The target is an Ig-like domain-containing protein from Nocardiopsis.

Target sequence: MKHKRSTFLTTALAAAATAALLHAQPAWADTSCLSVPTDPALSASGTHVSAGARNGCGALTVLWLVRLATPTQPRTIQERALPAGTEGTVHVDCRRTGTHSYQAVVWDPNMMFNRTSSTVTLTC

Starting minibinder sequence: QSENQRAIKELKERISEAVEVLIKYLEENGIEPDDITFEELIDVLIEKGFVSEELDELGKRMIFALMKLKVKEALAA

Predicted complex (target, then binder):
């Protein structure tokens, strides 16, 4: 007994391939390959705030160190790229700025995944 | 290091594109920048493909704060 259904579904195959290509980003769906950035801290000289991160992922990431104007409003962002398999630190001059909250974020350039430090209040 | 500068440029361009999309959304829906909720702003960016649901809450909160700041700056210019 033959089925009389039409089986040509070419548009469905094209749509599936397009969806797969749109999701063909670096393999970082599991964020465990990124370290949580270190909580921002004063340098030994007290002139800078620093944070660090390790990128164990197979893709390029960017590390931010953010000085906040208010508890939730960024004022200054210092940034550093972290290539795959590398680690590094980012620094921001805090001389004569007084007391601010700081937070570090590491993420991919497409904002698909991240790790974020605690927010800390530092007096410089 | 041109690779480092390219990554940072890509992130800034992504943020700028997201800001433009949010401005259009706010204007089309008659929403003031200060009135959009965290959930609505993040849902728009996820729907438009600018951020992932996989970001942690702190990362999403940083994006929310940054987007509101950037939208207000763009509209004031």
């Amino acid at each position: 007994m033959k089925h009389k259904r039409s089986t040509f579904l070419t548009t469905a195959l094209a749509a599936a391939a397009t969806a797969a290509l749109l999701h063909a980003q670096p393999a970082w769906a599991d964020t465990s390959c990124l370290s949580v950035p270190t909580d921002p801290a004063l340098s030994a000289s007290g002139t800078h705030v620093s944070a660090g991160a390790r990128n164990g992922c197979g893709a390029l990431t960017v590390l931010w160190l953010v000085r906040l104007a208010t508890p939730t409003q960024p004022r200054t962002i210092q940034e550093r790229a972290l290539p795959a398999g590398t680690e590094g630190t980012v620094h921001v001059d805090c001389r004569r700025t007084g007391t601010h909250s700081y937070q570090a974020v590491v993420w991919d350039p497409n904002m698909m995944f991240n790790r974020t430090s605690s927010t800390v209040t530092l007096t410089c | 290091q041109s690779e480092n500068q390219r990554a940072i440029k890509e992130l800034k361009e992504r943020i700028s594109e997201a800001v433009e999309v949010l401005i259009k959304y706010l204007e089309e829906n008659g929403i003031e920048p200060d009135d959009i909720t965290f959930e609505e702003l993040i849902d728009v960016l996820i729907e438009k493909g600018f951020v992932s649901e996989e970001l942690d809450e702190l990362g999403k909160r940083m994006i929310f704060a940054l987007m509101k700041l950037k939208v207000k700056e763009a509209l004031a210019a």

However plausible they seem, all structures and binding effects here are computed predictions, not measurements.

Candidate 1 is Arg14Tyr + Phe50Tyr + Leu55Ile. Arg14, in the binder's first helix, hydrogen-bonds to the backbone of target Asn110 and rests against that residue and Met111. In a binder loop, Phe50 grazes the same stretch, while Leu55 lies against target Met112, Phe113 and Asn114. The predicted change in binding is a large decrease. No reliable pose emerges, so there are no new contacts to read. Losing the arginine's hydrogen bond may matter, but the three edits cannot be separated.

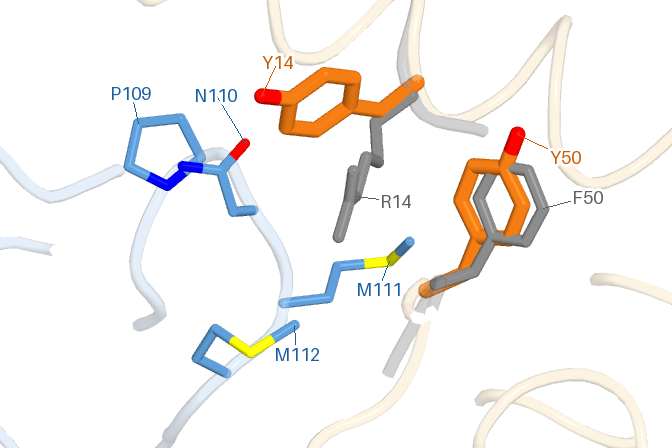
Arg14Tyr and Phe50Tyr are laid onto the earlier pose near target Asn110 and Met111, with old side chains gray, new ones orange and target residues blue. The close-ups each come from a single predicted structure, whose polar contacts are dashed; the text follows the consensus of the predictions, so the two can differ.

Candidate 2 is Ala7Ile + Arg14Thr + Leu55Val. Binder Ala7, in the first helix, sits against target Leu60, while Arg14 and Leu55 meet the target's Asn110 to Asn114 stretch. This variant is predicted to perform far worse than the running best, which is still the starting design. Its placement is uncertain. All three new residues branch at the beta carbon, which tends to disfavor a helix and could matter at positions 7 and 14.

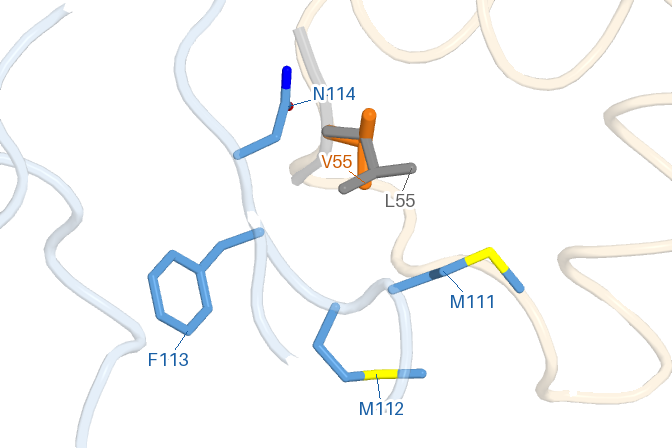
Leu55Val is laid onto the earlier pose beside target Met112, Phe113 and Asn114.

Candidate 3 is Glu3Val + Leu55Arg + Leu58Phe. Binder Glu3 only brushes target Leu60, Leu55 covers Met112 to Asn114, and Leu58, in the third helix, touches target Thr116. Judged against the running best, the modelled hold on the target is much looser. No dependable complex is found. A charge at position 55 may suit its largely oily neighbors poorly, though the other edits could equally be responsible.

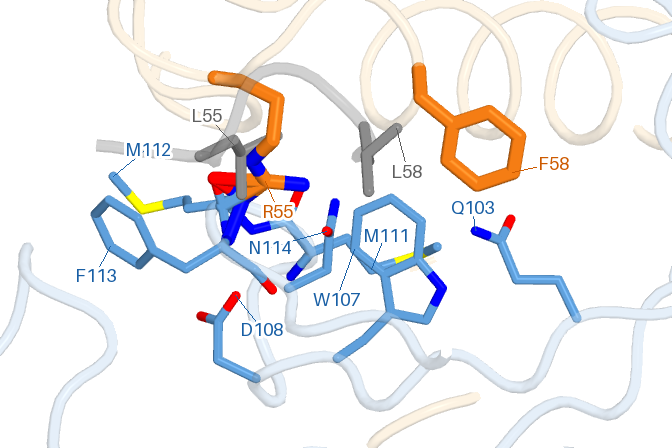
Leu55Arg and Leu58Phe appear with target Trp107 and Met111 to Asn114.

Candidate 4 is Ser52Ile. This binder loop serine pairs backbone to backbone with target Met111, and also touches Met112 and hydrogen-bonds to its backbone. As I read the prediction, the edit is a large loss for binding. The pose is unresolved, but a lone edit is easier to interpret. Isoleucine adds bulk and has no hydroxyl, so I infer that this close approach to the target's main chain favors a small side chain like serine's.

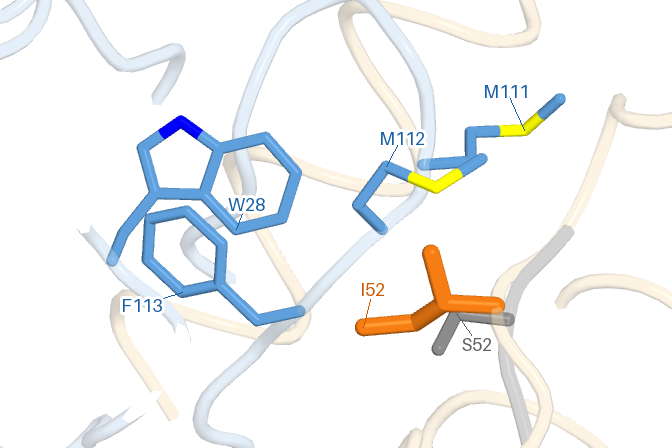
Ser52Ile is laid onto the earlier pose near target Met111, Met112 and Phe113.

Candidate 5 is Asn4Phe + Glu54Phe + Leu69Ile. Binder Asn4 leans on target Ala81, Glu54 skims Met112, and Leu69 lies at the edge of Gln73 and Pro74. The computed effect on binding is a steep decrease. The binder finds no trustworthy position, and the light contacts of the old residues do not explain why.

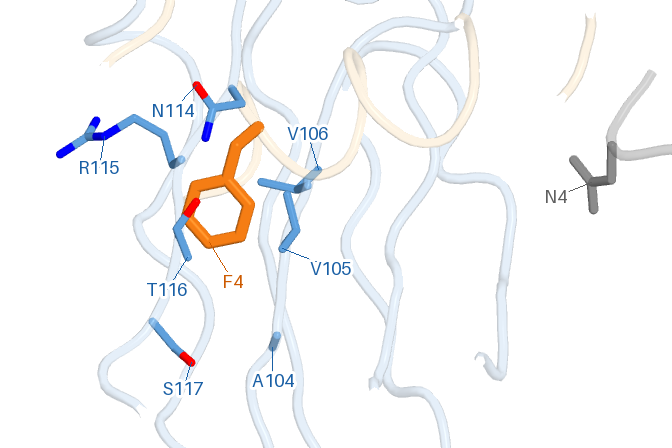
Asn4Phe is laid onto the earlier pose, with target Val105 and Asn114 to Ser117 drawn.

Candidate 6 is Glu3Asp + Ile8Arg + Leu11Tyr, all in the binder's first helix. Glu3 is peripheral, but Ile8 nestles against target Val62, Glu79 and Arg80, and Leu11 sits among Val62, Trp64, Pro109 and Met111. Against the target, this variant is expected to do worse than the running best.

The binder shifts. Asp3 reaches target Pro83, and Arg8 only grazes Leu60 and Ala81. Tyr11 keeps Val62 and Met111 and hydrogen-bonds to Glu79, but leaves Trp64 and Pro109. Binder Lys12 loses its salt bridge to Glu79, and Ile15 loses Trp64. Longer, more polar side chains probably push the helix off its hydrophobic seat.

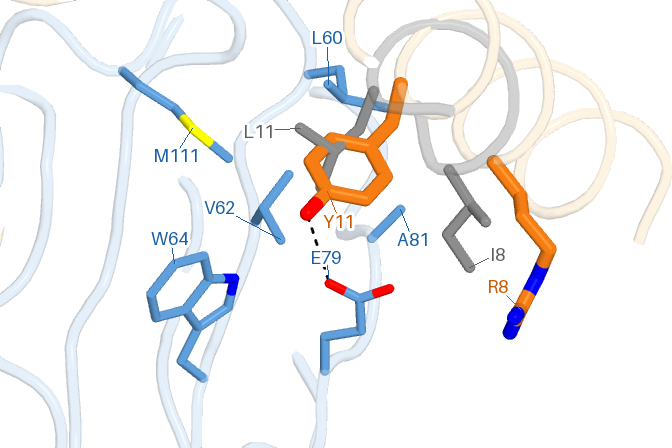
Ile8Arg and Leu11Tyr appear near target Val62, Trp64, Glu79 and Met111, with the old binder laid onto the new pose.

Candidate 7 is Ala65Asp. This alanine, in the binder's third helix, makes only glancing contact with target Thr72 and Pro74. The predicted hold is far looser than that of the running best. No credible pose remains, which such slight contacts cannot account for. Aspartate is a poor helix former and costly to bury, so the damage may lie within the binder itself.

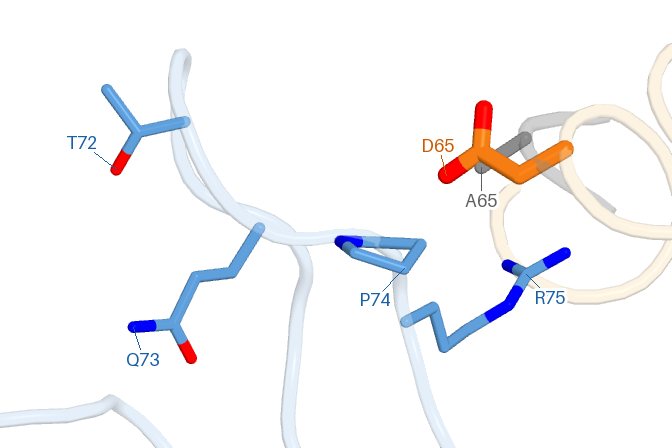
Ala65Asp appears beside target Thr72 to Arg75.

Candidate 8 is Lys12Gln. Binder Lys12 forms a salt bridge with Glu79 on a target strand. I take the computed result as a major loss for binding. The complex no longer settles into a convincing arrangement. Glutamine can hydrogen-bond but carries no charge, which suggests that the charge pair helps hold the first helix in place.

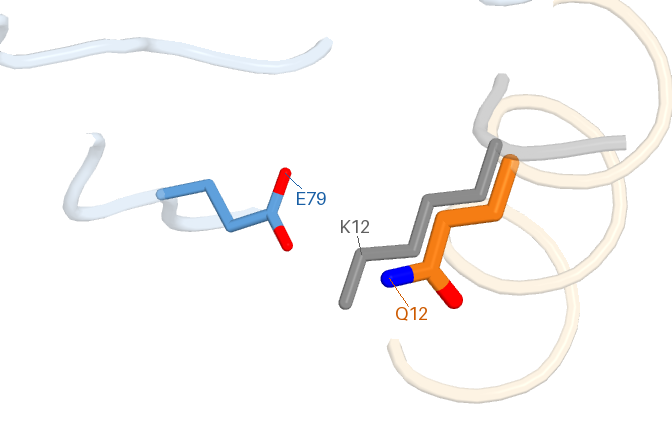
Lys12Gln is laid onto the earlier pose opposite target Glu79.

Candidate 9 is Leu11Val. Binder Leu11 occupies the hydrophobic patch formed by target Val62, Trp64, Pro109 and Met111. Binding is predicted to decrease sharply. There is no reliable geometry to inspect, but valine is shorter and less comfortable in a helix, and probably leaves the patch underfilled. Being hydrophobic is apparently not enough here.

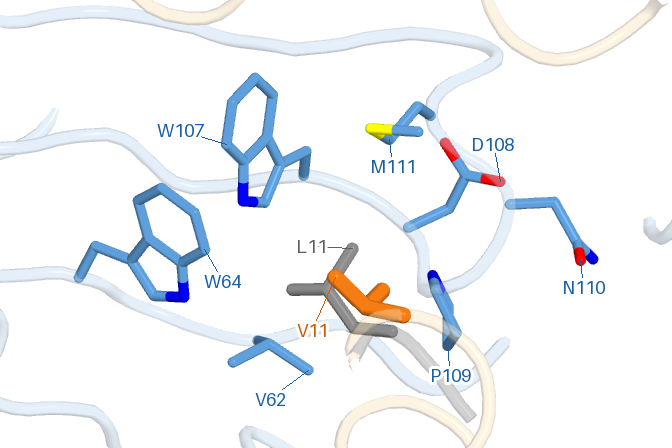
Leu11Val is laid onto the earlier pose among target Val62, Trp64, Pro109 and Met111.

Candidate 10 is Leu11Tyr + Lys12Tyr + Val51Ile. Binder Leu11 fills that same patch, Lys12 pairs with target Glu79, and the loop residue Val51 touches target Met111. In the model, this variant performs worse than the running best.

Again the binder moves, and again Tyr11 hydrogen-bonds to target Glu79 while giving up Trp64. Tyr12 merely lies against Glu79, and Ile51 finds no lasting partner. Neither tyrosine trial isolates position 11, but together with the valine result they suggest that leucine has the size and shape this site prefers.

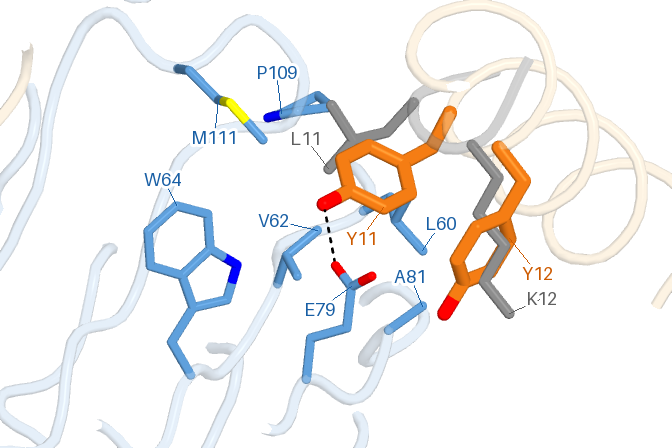
Leu11Tyr and Lys12Tyr appear with target Val62, Trp64 and Glu79, the old binder laid onto the new pose.

Candidate 11 is Leu55Tyr. The binder's leucine lies along target Met112, Phe113 and Asn114 without forming hydrogen bonds. Judged against the running best, the predicted hold is much firmer, and this becomes the new running best.

Tyr55 keeps those neighbors and adds hydrogen bonds to target Asn114 and to the backbone of Met111, Met112 and Phe113. Binder Ala7 reaches target Pro109, while Leu11 gains Trp107 and a backbone hydrogen bond with Pro109. In exchange, the bonds from Arg14 to the Asn110 backbone and from Ser52 to Met111 disappear, as does Val51's contact with Met111. Tyrosine likely suits a loop that offers both oily side chains and available backbone groups.

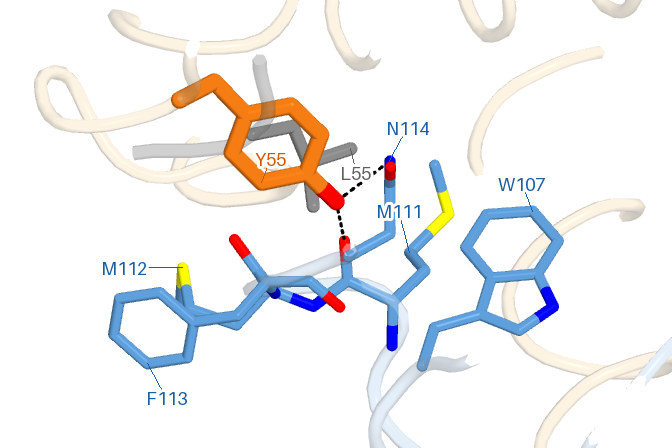
Leu55Tyr appears beside target Trp107 and Met111 to Asn114.

Candidate 12 is Met62Phe, made with Tyr55 in place. Binder Met62, in the third helix, now rests on target Val105, Trp107 and Thr116. To my eye, the prediction makes this a non-event for binding, and the edit is not kept. Phe62 retains Val105 and Trp107, drops Thr116, and reaches target Trp64, Val66 and Pro74. This surface seems to accept either hydrophobic shape without rewarding the wider reach.

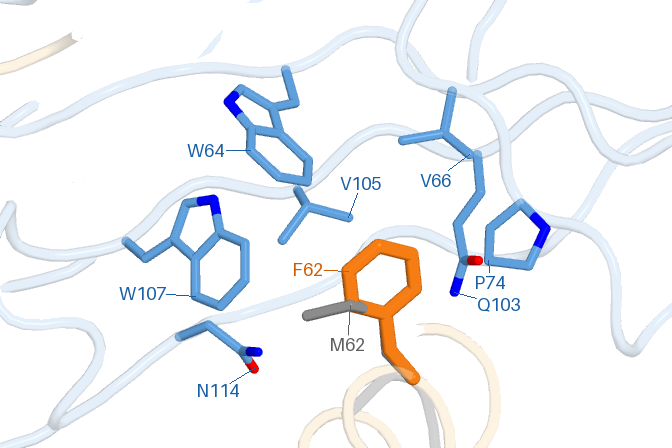
Met62Phe appears among target Trp64, Val66, Val105 and Trp107, with the old binder laid onto the new pose.

Candidate 13 is Leu69Met. In the running best, binder Leu69 lies against target Arg75. The predicted change in binding is essentially none, so leucine stays. Met69 extends to target Gln73 and Pro74 as well, and binder Glu73 gains a salt bridge with Arg75. These additions are probably too exposed to contribute much.

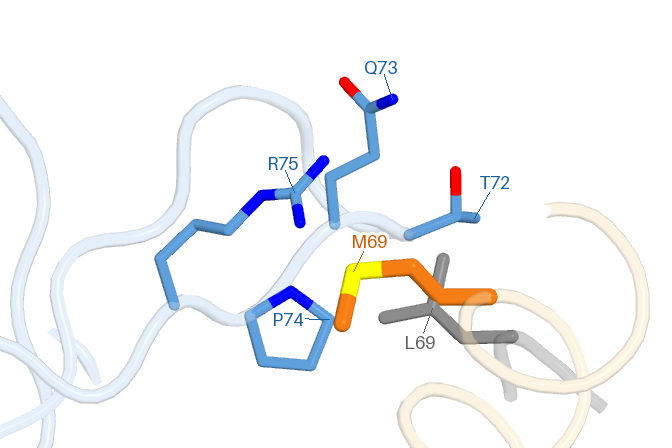
Leu69Met appears alongside target Gln73, Pro74 and Arg75.

Candidate 14 is Ala18Leu. Binder Ala18, in the first helix, now touches target Met111. The variant is computed to perform far worse than the running best. Leu18 still meets Met111, but binder Ala7 loses target Pro109, Leu11 loses its backbone bond to Pro109, and Arg14 switches its hydrogen bond back to the Asn110 backbone. The extra bulk probably wedges the helix away from the target loop.

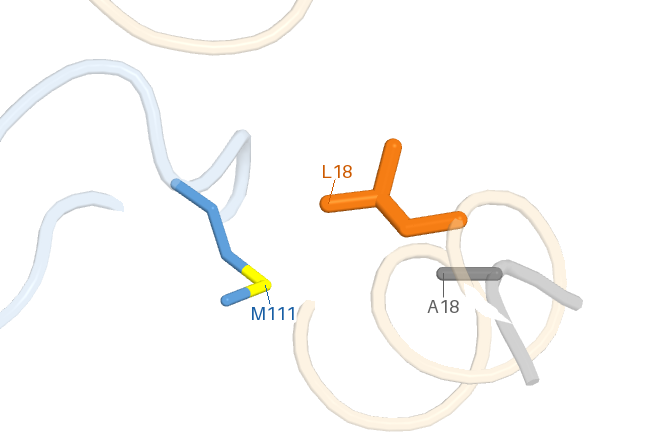
Ala18Leu appears next to target Met111.

Candidate 15 is Glu3Val + Glu10Lys + Tyr55Ile. Binder Glu3 and Glu10 just brush target Leu60 and Pro109 respectively, while Tyr55 hydrogen-bonds along Met111 to Asn114. The modelled hold is firmer than that of the running best, and all three edits are carried forward.

Val3 stays peripheral. Lys10 lies against target Pro109 and hydrogen-bonds to Asn110, a bond that binder Arg14 gives up. Ile55 touches only Phe113, while binder Ile8 gains target Ala81 and Met62 gains Asn114. Lys10 is a tempting explanation, but no variant isolates it. Tyrosine's hydrogen bonds are evidently dispensable in this setting. Ile55 and Val3 also appeared in candidates 1 and 3, a reminder that a poor combination does not condemn each member.

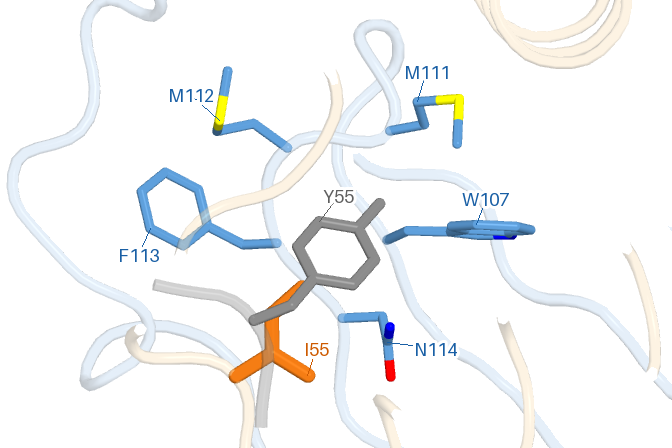
Tyr55Ile appears with target Trp107 and Met111 to Asn114.

Candidate 16 is Ile15Lys + Ser52Asp + Glu54Asp. Binder Ile15 sits against target Trp64, Trp107 and Met111. Ser52 now pairs backbones with Met112 and touches it and Phe113, while Glu54 skims Asp30, Thr31 and Phe113. I read the prediction as a heavy loss for binding. The binder adopts a different pose in which none of the new residues keeps steady contact with the target. Burying lysine among tryptophans would be costly, and aspartate may fit poorly against the loop backbone, but their shares are unknown.

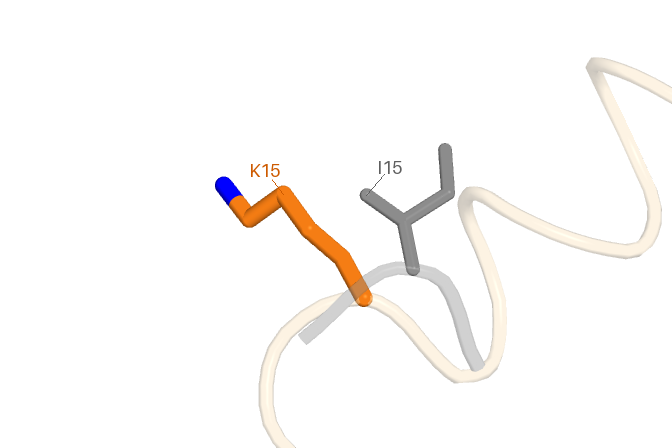
Ile15Lys appears with the old binder laid onto the new pose and no target residue close enough to draw.

The overall best is candidate 15, which differs from the start by Glu3Val + Glu10Lys + Leu55Ile. It is predicted to bind far better than the starting design, with a confidently modelled interface.

Final sequence: QSVNQRAIKKLKERISEAVEVLIKYLEENGIEPDDITFEELIDVLIEKGFVSEEIDELGKRMIFALMKLKVKEALAA

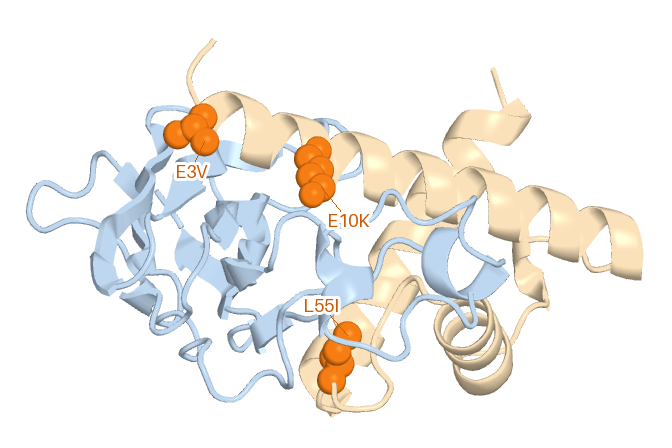
The whole final complex shows the target in pale blue, the binder in pale orange and the side chains that differ from the start as orange spheres.

The predictions favor a binder that covers the target's hydrophobic surface at Val62, Trp64, Trp107, Pro109 and Met111 with closely fitted aliphatic side chains. Binder Ile8, Leu11 and Ile15 supply these from the first helix, with leucine preferred at position 11. Met62, Ile63 and Leu66 meet target Trp107 from the third helix, and position 62 also accepts phenylalanine. Around this core, the models favor a positive charge at binder position 12 facing target Glu79. The best design also has Lys10 bonding to target Asn110 and Asp56 pairing with target Arg115.

Along the target's Met111 to Phe113 loop, the predictions favor small residues on the binder, alanine at 18 and serine at 52. Position 55 can take tyrosine or, alongside Val3 and Lys10, isoleucine. They argue against shortening Leu11, neutralizing Lys12, enlarging Ala18 or Ser52, and placing aspartate at 65. Less certainly, they also discourage charged or bulky polar residues at binder positions 8, 11 and 15. Extra contacts near target Pro74 and Arg75 bring no predicted benefit by themselves.